Interviewer: The target is a flavodoxin domain-containing protein from Eubacteriales.

Its sequence, possibly a single domain, is: METMIAYSSTHGSAAECAGWLQQMLNGAEIVDLKKRTVDPSPFDCVILGSSVYGGQIQQEVRSYCKRYLGILLQKPLGIYLTCLSREEAEIRRYLESGFPAELAGHLTSFCAPGGAIYFTKMNFLERNISKLLLNRFLKSQGEQTDGKTDYVSLSKEKMKEFAERMTEWEKVPR

The starting minibinder is: MKEEMEKLNKEAEELDKEIDKEEVFKKNPELYKQFKPFFELVKRIYENWKETGYISKLQIDGIADFLEYVRKFIEKNRKQ

Predicted structure:
Amino acid sequence: METMIAYSSTHGSAAECAGWLQQMLNGAEIVDLKKRTVDPSPFDCVILGSSVYGGQIQQEVRSYCKRYLGILLQKPLGIYLTCLSREEAEIRRYLESGFPAELAGHLTSFCAPGGAIYFTKMNFLERNISKLLLNRFLKSQGEQTDGKTDYVSLSKEKMKEFAERMTEWEKVPR
Amino acid sequence: MKEEMEKLNKEAEELDKEIDKEEVFKKNPELYKQFKPFFELVKRIYENWKETGYISKLQIDGIADFLEYVRKFIEKNRKQ
């Protein structure tokens, strides 16, 4: 089985998850959509990953879905979104607003493994705005950030469960 | 929510134009390059809301925080 993992993220959260998936799937091809586009036709299975930035999925993923819609609809398709939100309704809205409705209804599996704010990779303005936003998010948990230490809530366990669901179609006898 | 989003978008458009005129940004092109993409993000969020009707409270609050940060930044640098 040949699996492609195509992702886009600004600071690397979706990339980190793609690396985990590659190990879990034993040799999937990873494609950074900010650097190149790869036709999904030769692959048996496609996984698309995006970080959520400002409540929006990455434009490269949106464009990829539009460009290859017909091909993606004919293959097992997984989507994962890296975002801070833990609210299922909000995460569903990211999926529904970010992807063509046909693809959202076609999914083999979906995963929201959590998010990350990589302060150490941010410029001056990004750090200040992200600090404000993260502190609003953390307020309900009685926590706060200094805006300097990376905040990482990505769940490798959720990604493992997602990877397992993506391989279940292989196991069905012909 | 409609009135709030229209107010925030108008403020964003006004501040977007204002940073083109401010000395701190003319003298510091690296800061200018950091601020302009956030105005594009605000525009994209606003356009998505107009098209779909969806926006989260975190997005609304984030836009307001960004615009207030910009306003205070400009004010601080004018007094120096």
């Amino acid at each position: 089985m040949e699996t492609m993992i195509a992702y886009s993220s600004t600071h690397g959260s979706a990339a980190e998850c793609a690396g985990w998936l590659q190990q879990m799937l034993n040799g999937a091809e990873i494609v950074d959509l900010k650097k190149r586009t790869v036709d999904p036709s030769p692959f048996d299975c496609v996984i698309l990953g995006s970080s959520v930035y400002g409540g929006q999925i990455q434009q490269e993923v949106r464009s990829y879905c539009k460009r290859y819609l017909g091909i993606l609809l004919q293959k097992p398709l997984g989507i994962y979104l890296t975002c801070l939100s833990r609210e299922e309704a909000e995460i569903r809205r990211y999926l529904e607003s970010g992807f063509p409705a046909e693809l959202a209804g076609h999914l083999t599996s979906f995963c929201a493994p959590g998010g990350a704010i990589y302060f150490t990779k941010m410029n001056f303005l990004e750090r200040n705005i992200s600090k404000l936003l993260l502190n609003r998010f953390l307020k309900s948990q009685g926590e706060q950030t200094d805006g300097k230490t990376d905040y990482v809530s990505l769940s490798k366990e959720k990604m493992k469960e997602f990877a397992e669901r993506m391989t279940e179609w292989e196991k069905v006898p012909r | 929510m409609k009135e709030e989003m229209e107010k925030l978008n108008k403020e964003a458009e006004e501040l977007d134009k204002e940073i083109d005129k401010e000395e701190v940004f003319k003298k510091n092109p690296e800061l200018y390059k950091q601020f302009k993409p956030f105005f594009e993000l605000v525009k994209r969020i606003y356009e998505n809301w107009k098209e779909t009707g969806y926006i989260s409270k975190l997005q609304i609050d984030g836009i307001a925080d960004f615009l207030e940060y910009v306003r205070k930044f400009i004010e601080k640098n004018r007094k120096q």

What is the site like?

Designer: It includes the target's Tyr53 to Gln56 loop, a helical surface from Glu90 to Ser97, and a hydrophobic patch of Phe124, Leu125 and Ile129, with Arg136 further along. All structures and binding outcomes here are computed, and none has been measured.

Interviewer: Each candidate is compared with the reference, the best design so far. Binder Phe35 touches target Leu125. Does p.Phe35Met tighten or loosen the modelled complex?

Designer: Neither, so the reference stays. Methionine reaches target Leu125 and Ile129 while other contacts shift, suggesting that a flexible hydrophobic chain can replace this ring.

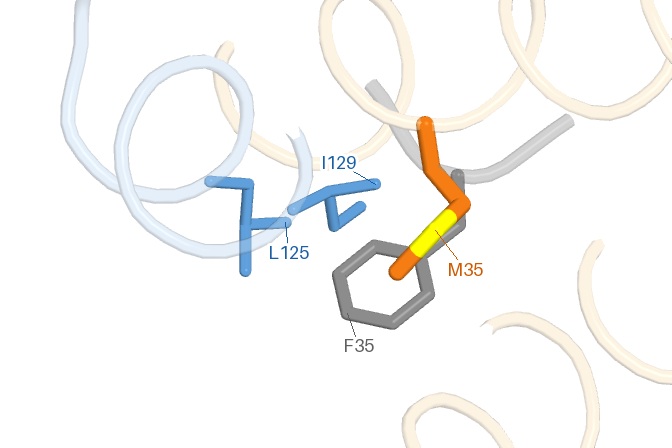
The p.Phe35Met substitution, old side chain gray and new orange, with target Leu125 and Ile129 in blue. Only one of the repeated predictions is pictured each time, with dashes for its possible hydrogen bonds; the text counts only contacts that most of the models share.

Interviewer: Binder Phe38 lies against target Leu125, Glu126 and Ile129, while Asn48 grazes target Gln56. How do p.Phe38Met and p.Asn48His alter recognition?

Designer: Predicted recognition is about unchanged, and neither is kept. Histidine only brushes target Gln56 and Ser97. Methionine retains just Leu125, which may be enough.

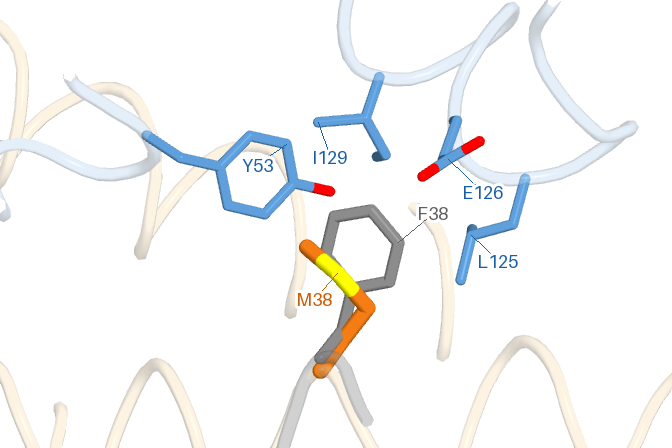
Binder p.Phe38Met with target Tyr53, Leu125, Glu126 and Ile129.

Interviewer: At the target's loop, binder Leu41 meets Tyr53 and Gly54, Arg44 skims Gln56, and Ile45 meets Gly54 and Gln56. Do p.Leu41Gln, p.Arg44Asn and p.Ile45His improve binding?

Designer: No, predicted binding declines. Glutamine scarcely reaches Tyr53, asparagine has no lasting contact, and histidine keeps only Gln56. The loop may prefer hydrophobic partners.

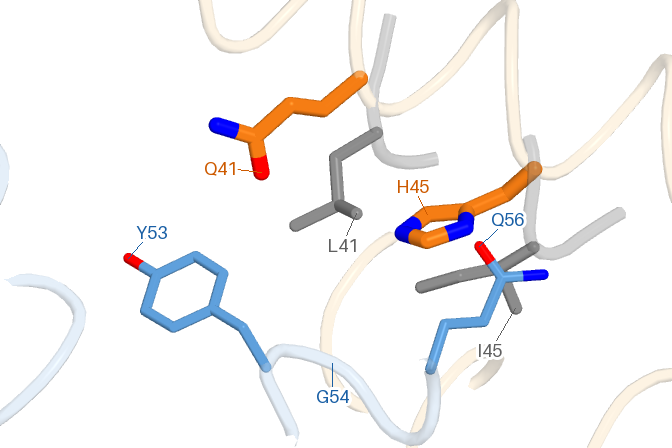
Binder p.Ile45His and p.Leu41Gln with target Tyr53, Gly54 and Gln56.

Interviewer: Binder Pro37 has no stable contact, Asn48 grazes target Gln56, and Tyr54 rests on target Arg93. Would p.Pro37Ala, p.Asn48His and p.Tyr54Phe cost grip?

Designer: No, the predicted grip tightens, and this becomes the reference. Ala37 stays clear, His48 meets target Ser97, and Phe54 covers target Arg93, Tyr94 and Ser97. Losing the hydroxyl may let the ring settle against that helix, though no substitution can take sole credit.

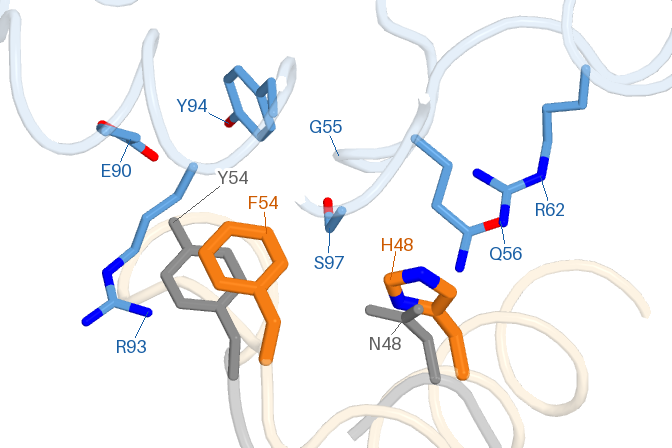
Binder p.Tyr54Phe and p.Asn48His with target Gln56, Arg93, Tyr94 and Ser97.

Interviewer: Binder Leu31 touches target Phe124, Phe35 touches target Leu125, and Asp61 forms a salt bridge with target Arg136. How would binding shift with p.Leu31Phe, p.Phe35His and p.Asp61Glu?

Designer: It is expected to weaken greatly. The binder cannot be placed reliably, so contacts offer no explanation.

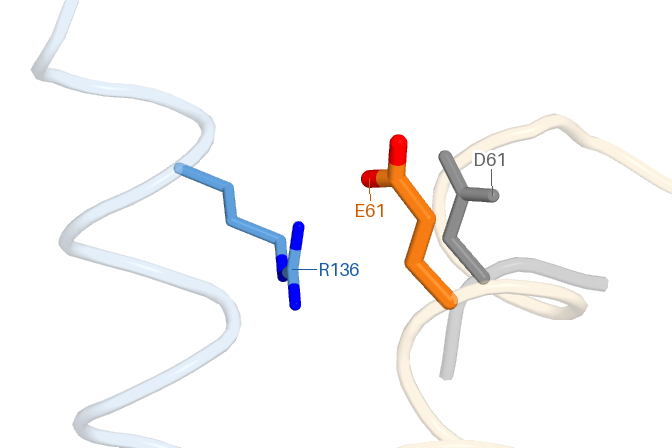
Binder p.Asp61Glu with target Arg136.

Interviewer: Binder Leu41 sits on target Tyr53 and Gly54, and Asp61 pairs with target Arg136. Do p.Leu41Ala and p.Asp61Ser tighten or loosen the complex?

Designer: The modelled complex loosens sharply. Alanine loses the loop, and serine touches Arg136 without a salt bridge. Reduced packing and lost charge may both contribute.

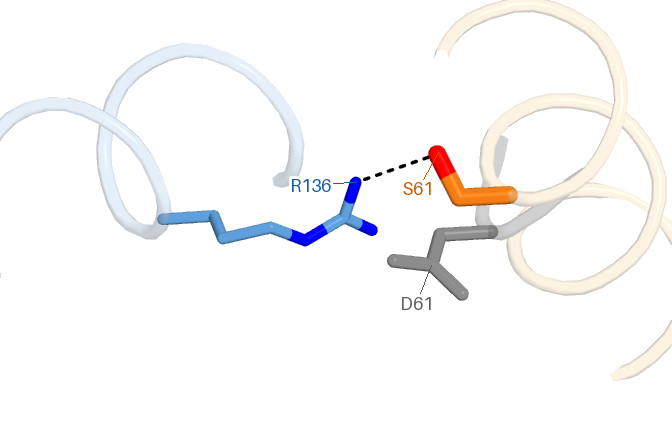
Binder p.Asp61Ser with target Arg136.

Interviewer: Binder Gln34 hydrogen-bonds to the target backbone at Phe124 and Leu125, and Ile45 contacts target Gly54. How do p.Gln34Ala and p.Ile45His affect recognition?

Designer: Predicted recognition worsens severely, with no trustworthy bound arrangement. Alanine cannot make side-chain hydrogen bonds, but histidine could also be responsible.

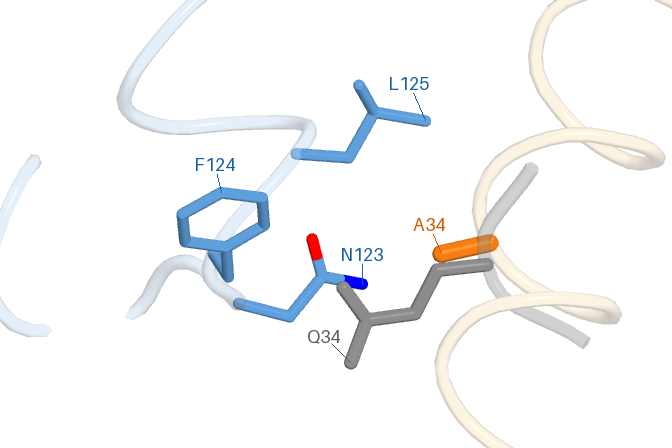
Binder p.Gln34Ala with target Asn123, Phe124 and Leu125.

Interviewer: Binder Ser56, in a loop, hydrogen-bonds to target Glu90, and Asp61 bridges to target Arg136. Do p.Ser56Thr and p.Asp61Ile improve on the reference?

Designer: No, computed binding declines. Threonine keeps the bond and adds packing against target Glu90 and Tyr94, while isoleucine touches Arg136 without complementing its charge. Either loop bulk or the missing acid could matter.

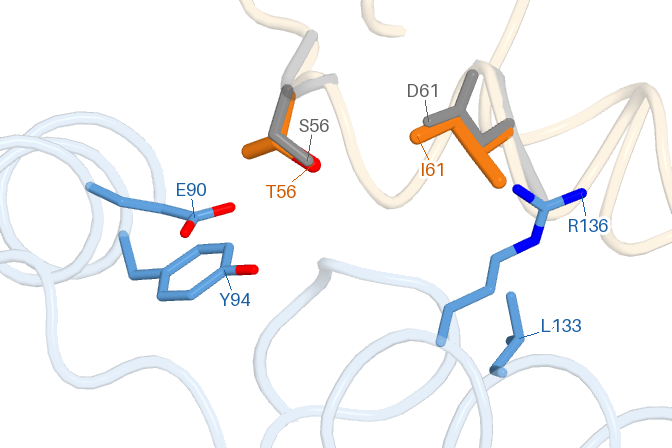
Binder p.Ser56Thr and p.Asp61Ile with target Glu90, Tyr94, Leu133 and Arg136.

Interviewer: Binder Met1 has no lasting contact, while Phe38 meets target Leu125, Glu126 and Ile129. Would a candidate with p.Met1Ser and p.Phe38Met lose grip?

Designer: No, the predicted grip is similar, and the reference stands. Serine stays clear, and Met38 again holds only Leu125, apparently the contact that counts here.

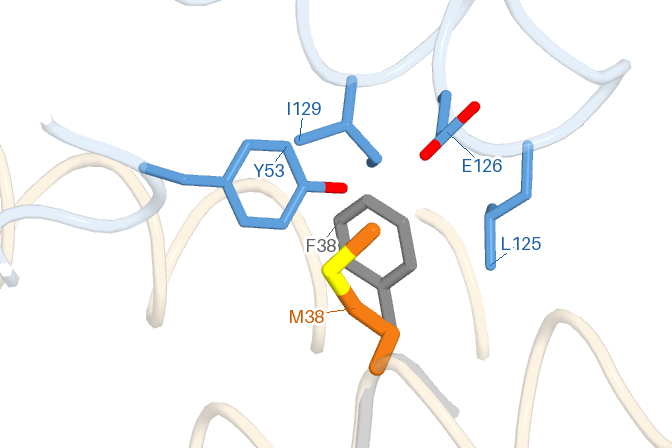
Binder p.Phe38Met beside target Tyr53, Leu125, Glu126 and Ile129.

Interviewer: Binder Phe73 leans on target Phe124. How would binding shift with p.Phe73Ile?

Designer: It is predicted to weaken greatly. Isoleucine loses Phe124, while binder Phe38 and Phe66 lose target Glu126 and Ile129, respectively. The shorter, branched chain probably disturbs packing beyond its own position.

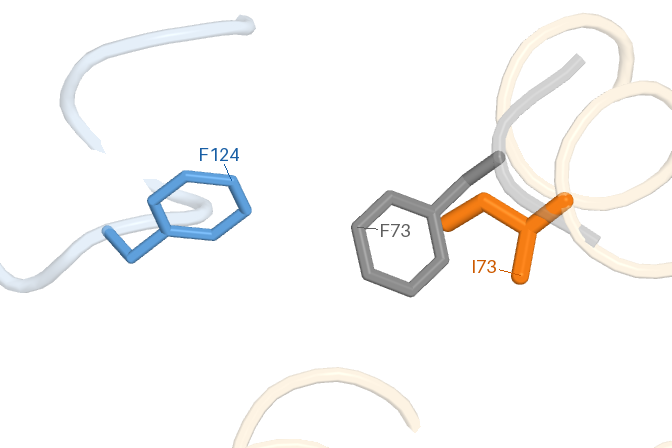
Binder p.Phe73Ile with target Phe124.

Interviewer: Binder Asp61 pairs with target Arg136, and Tyr69 covers target Leu125, Asn128 and Ile129. Do p.Asp61Glu and p.Tyr69Phe tighten or loosen the modelled complex?

Designer: Neither, so they are set aside. Phe69 adds target Phe124, while Glu61 touches Arg136 without the salt bridge. A gain and a loss may cancel, or both may be minor.

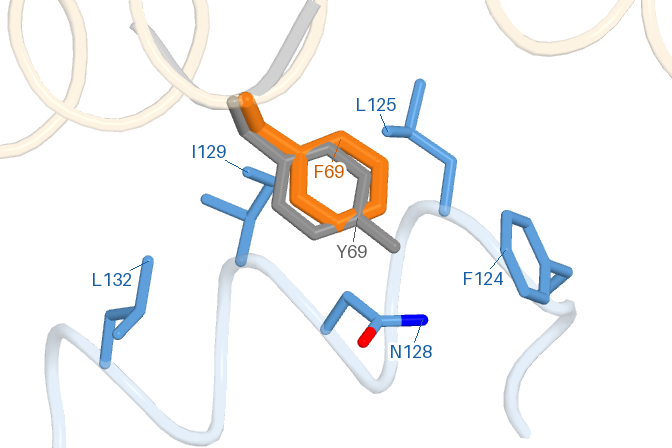
Binder p.Tyr69Phe with target Phe124, Leu125, Asn128 and Ile129.

Interviewer: Binder Phe38 sits on the hydrophobic patch, Arg44 has a backbone hydrogen bond with target Gln56, and Asp61 pairs with target Arg136. How do p.Phe38Arg, p.Arg44Met and p.Asp61Glu alter recognition?

Designer: Predicted recognition worsens. Arginine keeps only target Leu125, methionine merely brushes Gln56, and glutamate retains the salt bridge. Charge beside a hydrophobic surface is a plausible cost, as is the lost hydrogen bond.

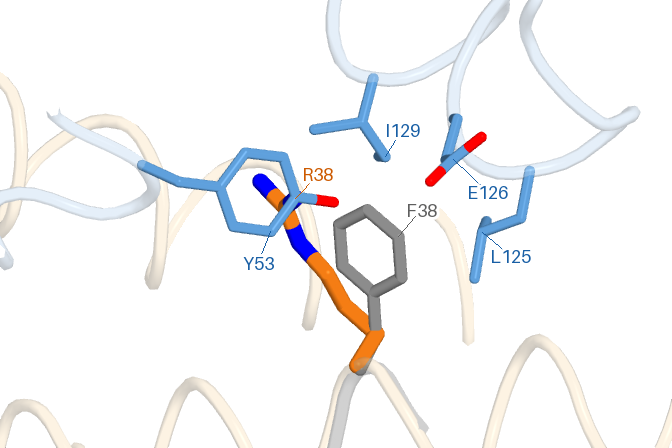
Binder p.Phe38Arg with target Tyr53, Leu125, Glu126 and Ile129.

Interviewer: Binder Phe38 covers that patch, and Leu41 meets target Tyr53 and Gly54. Does binding improve with p.Phe38Ala and p.Leu41Ala?

Designer: No, predicted binding declines steeply. Ala38 hardly reaches target Leu125, and Ala41 loses contact. Methyl groups are probably too small to fill this space.

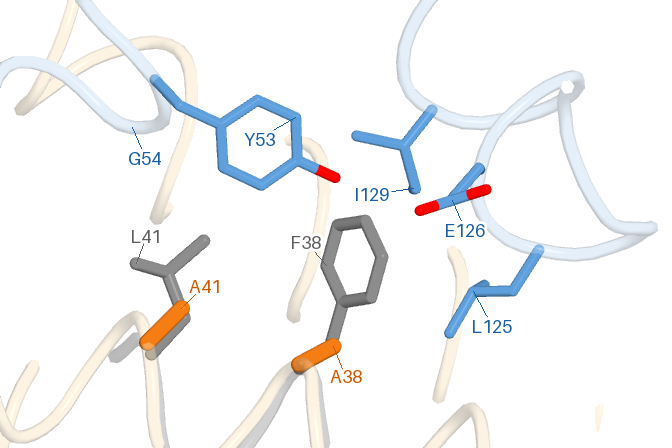
Binder p.Phe38Ala and p.Leu41Ala with target Tyr53, Gly54, Leu125 and Ile129.

Interviewer: Binder Gln59 hydrogen-bonds to the target backbone at Gly54 and Gly55, and Tyr69 contacts target Leu125, Asn128 and Ile129. Would p.Gln59Glu and p.Tyr69Phe loosen the grip?

Designer: No, the computed grip tightens, and both enter the reference. Glu59 lies against both glycines, bonding only to Gly55, and Phe69 adds target Phe124. A carboxylate may suit the backbone amide, and a less polar ring the patch, but neither effect is isolated.

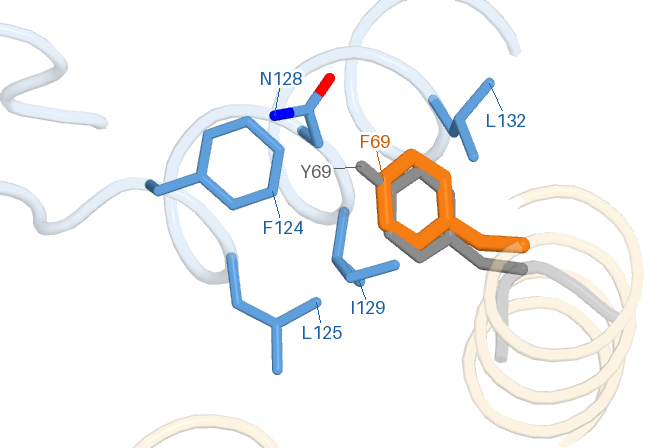
Binder p.Tyr69Phe beside target Phe124, Leu125, Asn128 and Ile129.

Interviewer: Binder Phe73 still rests on target Phe124. How would p.Phe73Leu shift binding?

Designer: It is expected to weaken. Leucine misses Phe124, and binder Phe38 and Phe69 lose target Glu126 and Ile129, respectively. Hydrophobicity alone seems insufficient. The ring may support neighbouring packing, since the p.Phe35Met candidate loses this same Phe124 contact without a predicted penalty.

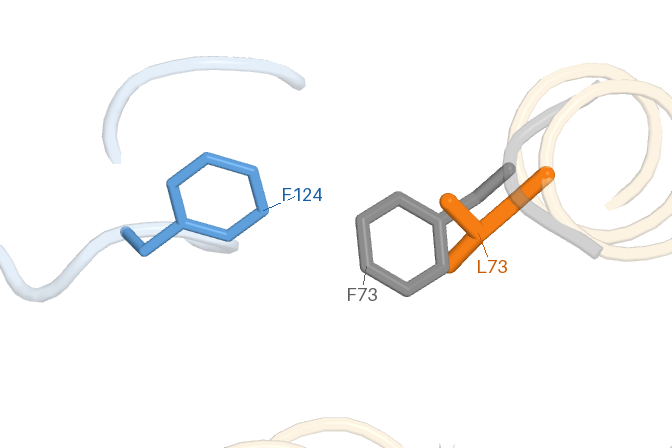
Binder p.Phe73Leu with target Phe124.

Interviewer: Binder Ser56 now lies against target Glu90. Does p.Ser56Gly tighten or loosen the complex?

Designer: The modelled complex tightens, making this the reference. Glycine only grazes Glu90, so its contacts do not explain the gain. Its backbone freedom might help the loop settle.

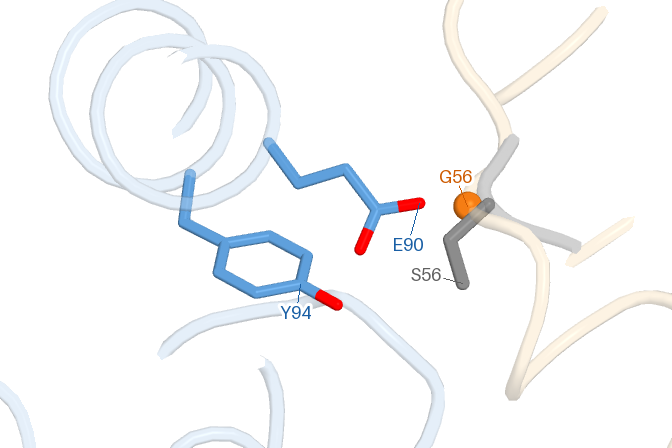
Binder p.Ser56Gly with target Glu90 and Tyr94.

Interviewer: Which design is best overall?

Designer: The one carrying p.Pro37Ala, p.Asn48His, p.Tyr54Phe, p.Ser56Gly, p.Gln59Glu and p.Tyr69Phe. It is predicted to bind far better than the start, with a confidently modelled interface.

Its sequence is: MKEEMEKLNKEAEELDKEIDKEEVFKKNPELYKQFKAFFELVKRIYEHWKETGFIGKLEIDGIADFLEFVRKFIEKNRKQ

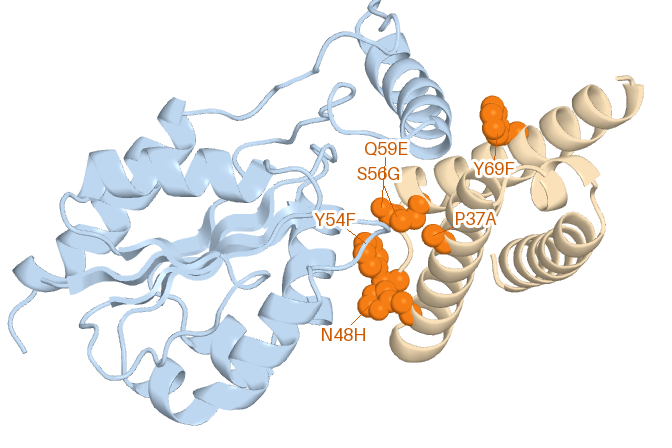
The final complex, target pale blue and binder pale orange, with changed side chains as orange spheres.

Interviewer: What does this target want from a binder?

Designer: The predictions favor hydrophobic cover for target Phe124, Leu125 and Ile129, supplied by binder Leu31, Phe35, Phe38, Phe66, Phe69 and Phe73. Methionine is tolerated at 35 or 38, but 73 prefers its ring. Binder Leu41 and Ile45 suit the target's Tyr53 loop, while Phe54 and a flexible Gly56 suit its Glu90 helix.

Among polar groups, they favor binder Gln34 and Glu59 bonding to the target backbone, and acids at 61 and 65 facing target Arg136. They disfavor aliphatic replacements at binder position 73. With less certainty, because those substitutions come in combinations, they also disfavor tiny or polar residues at 38 and 41, histidine at 45, alanine at 34 and an uncharged residue at 61.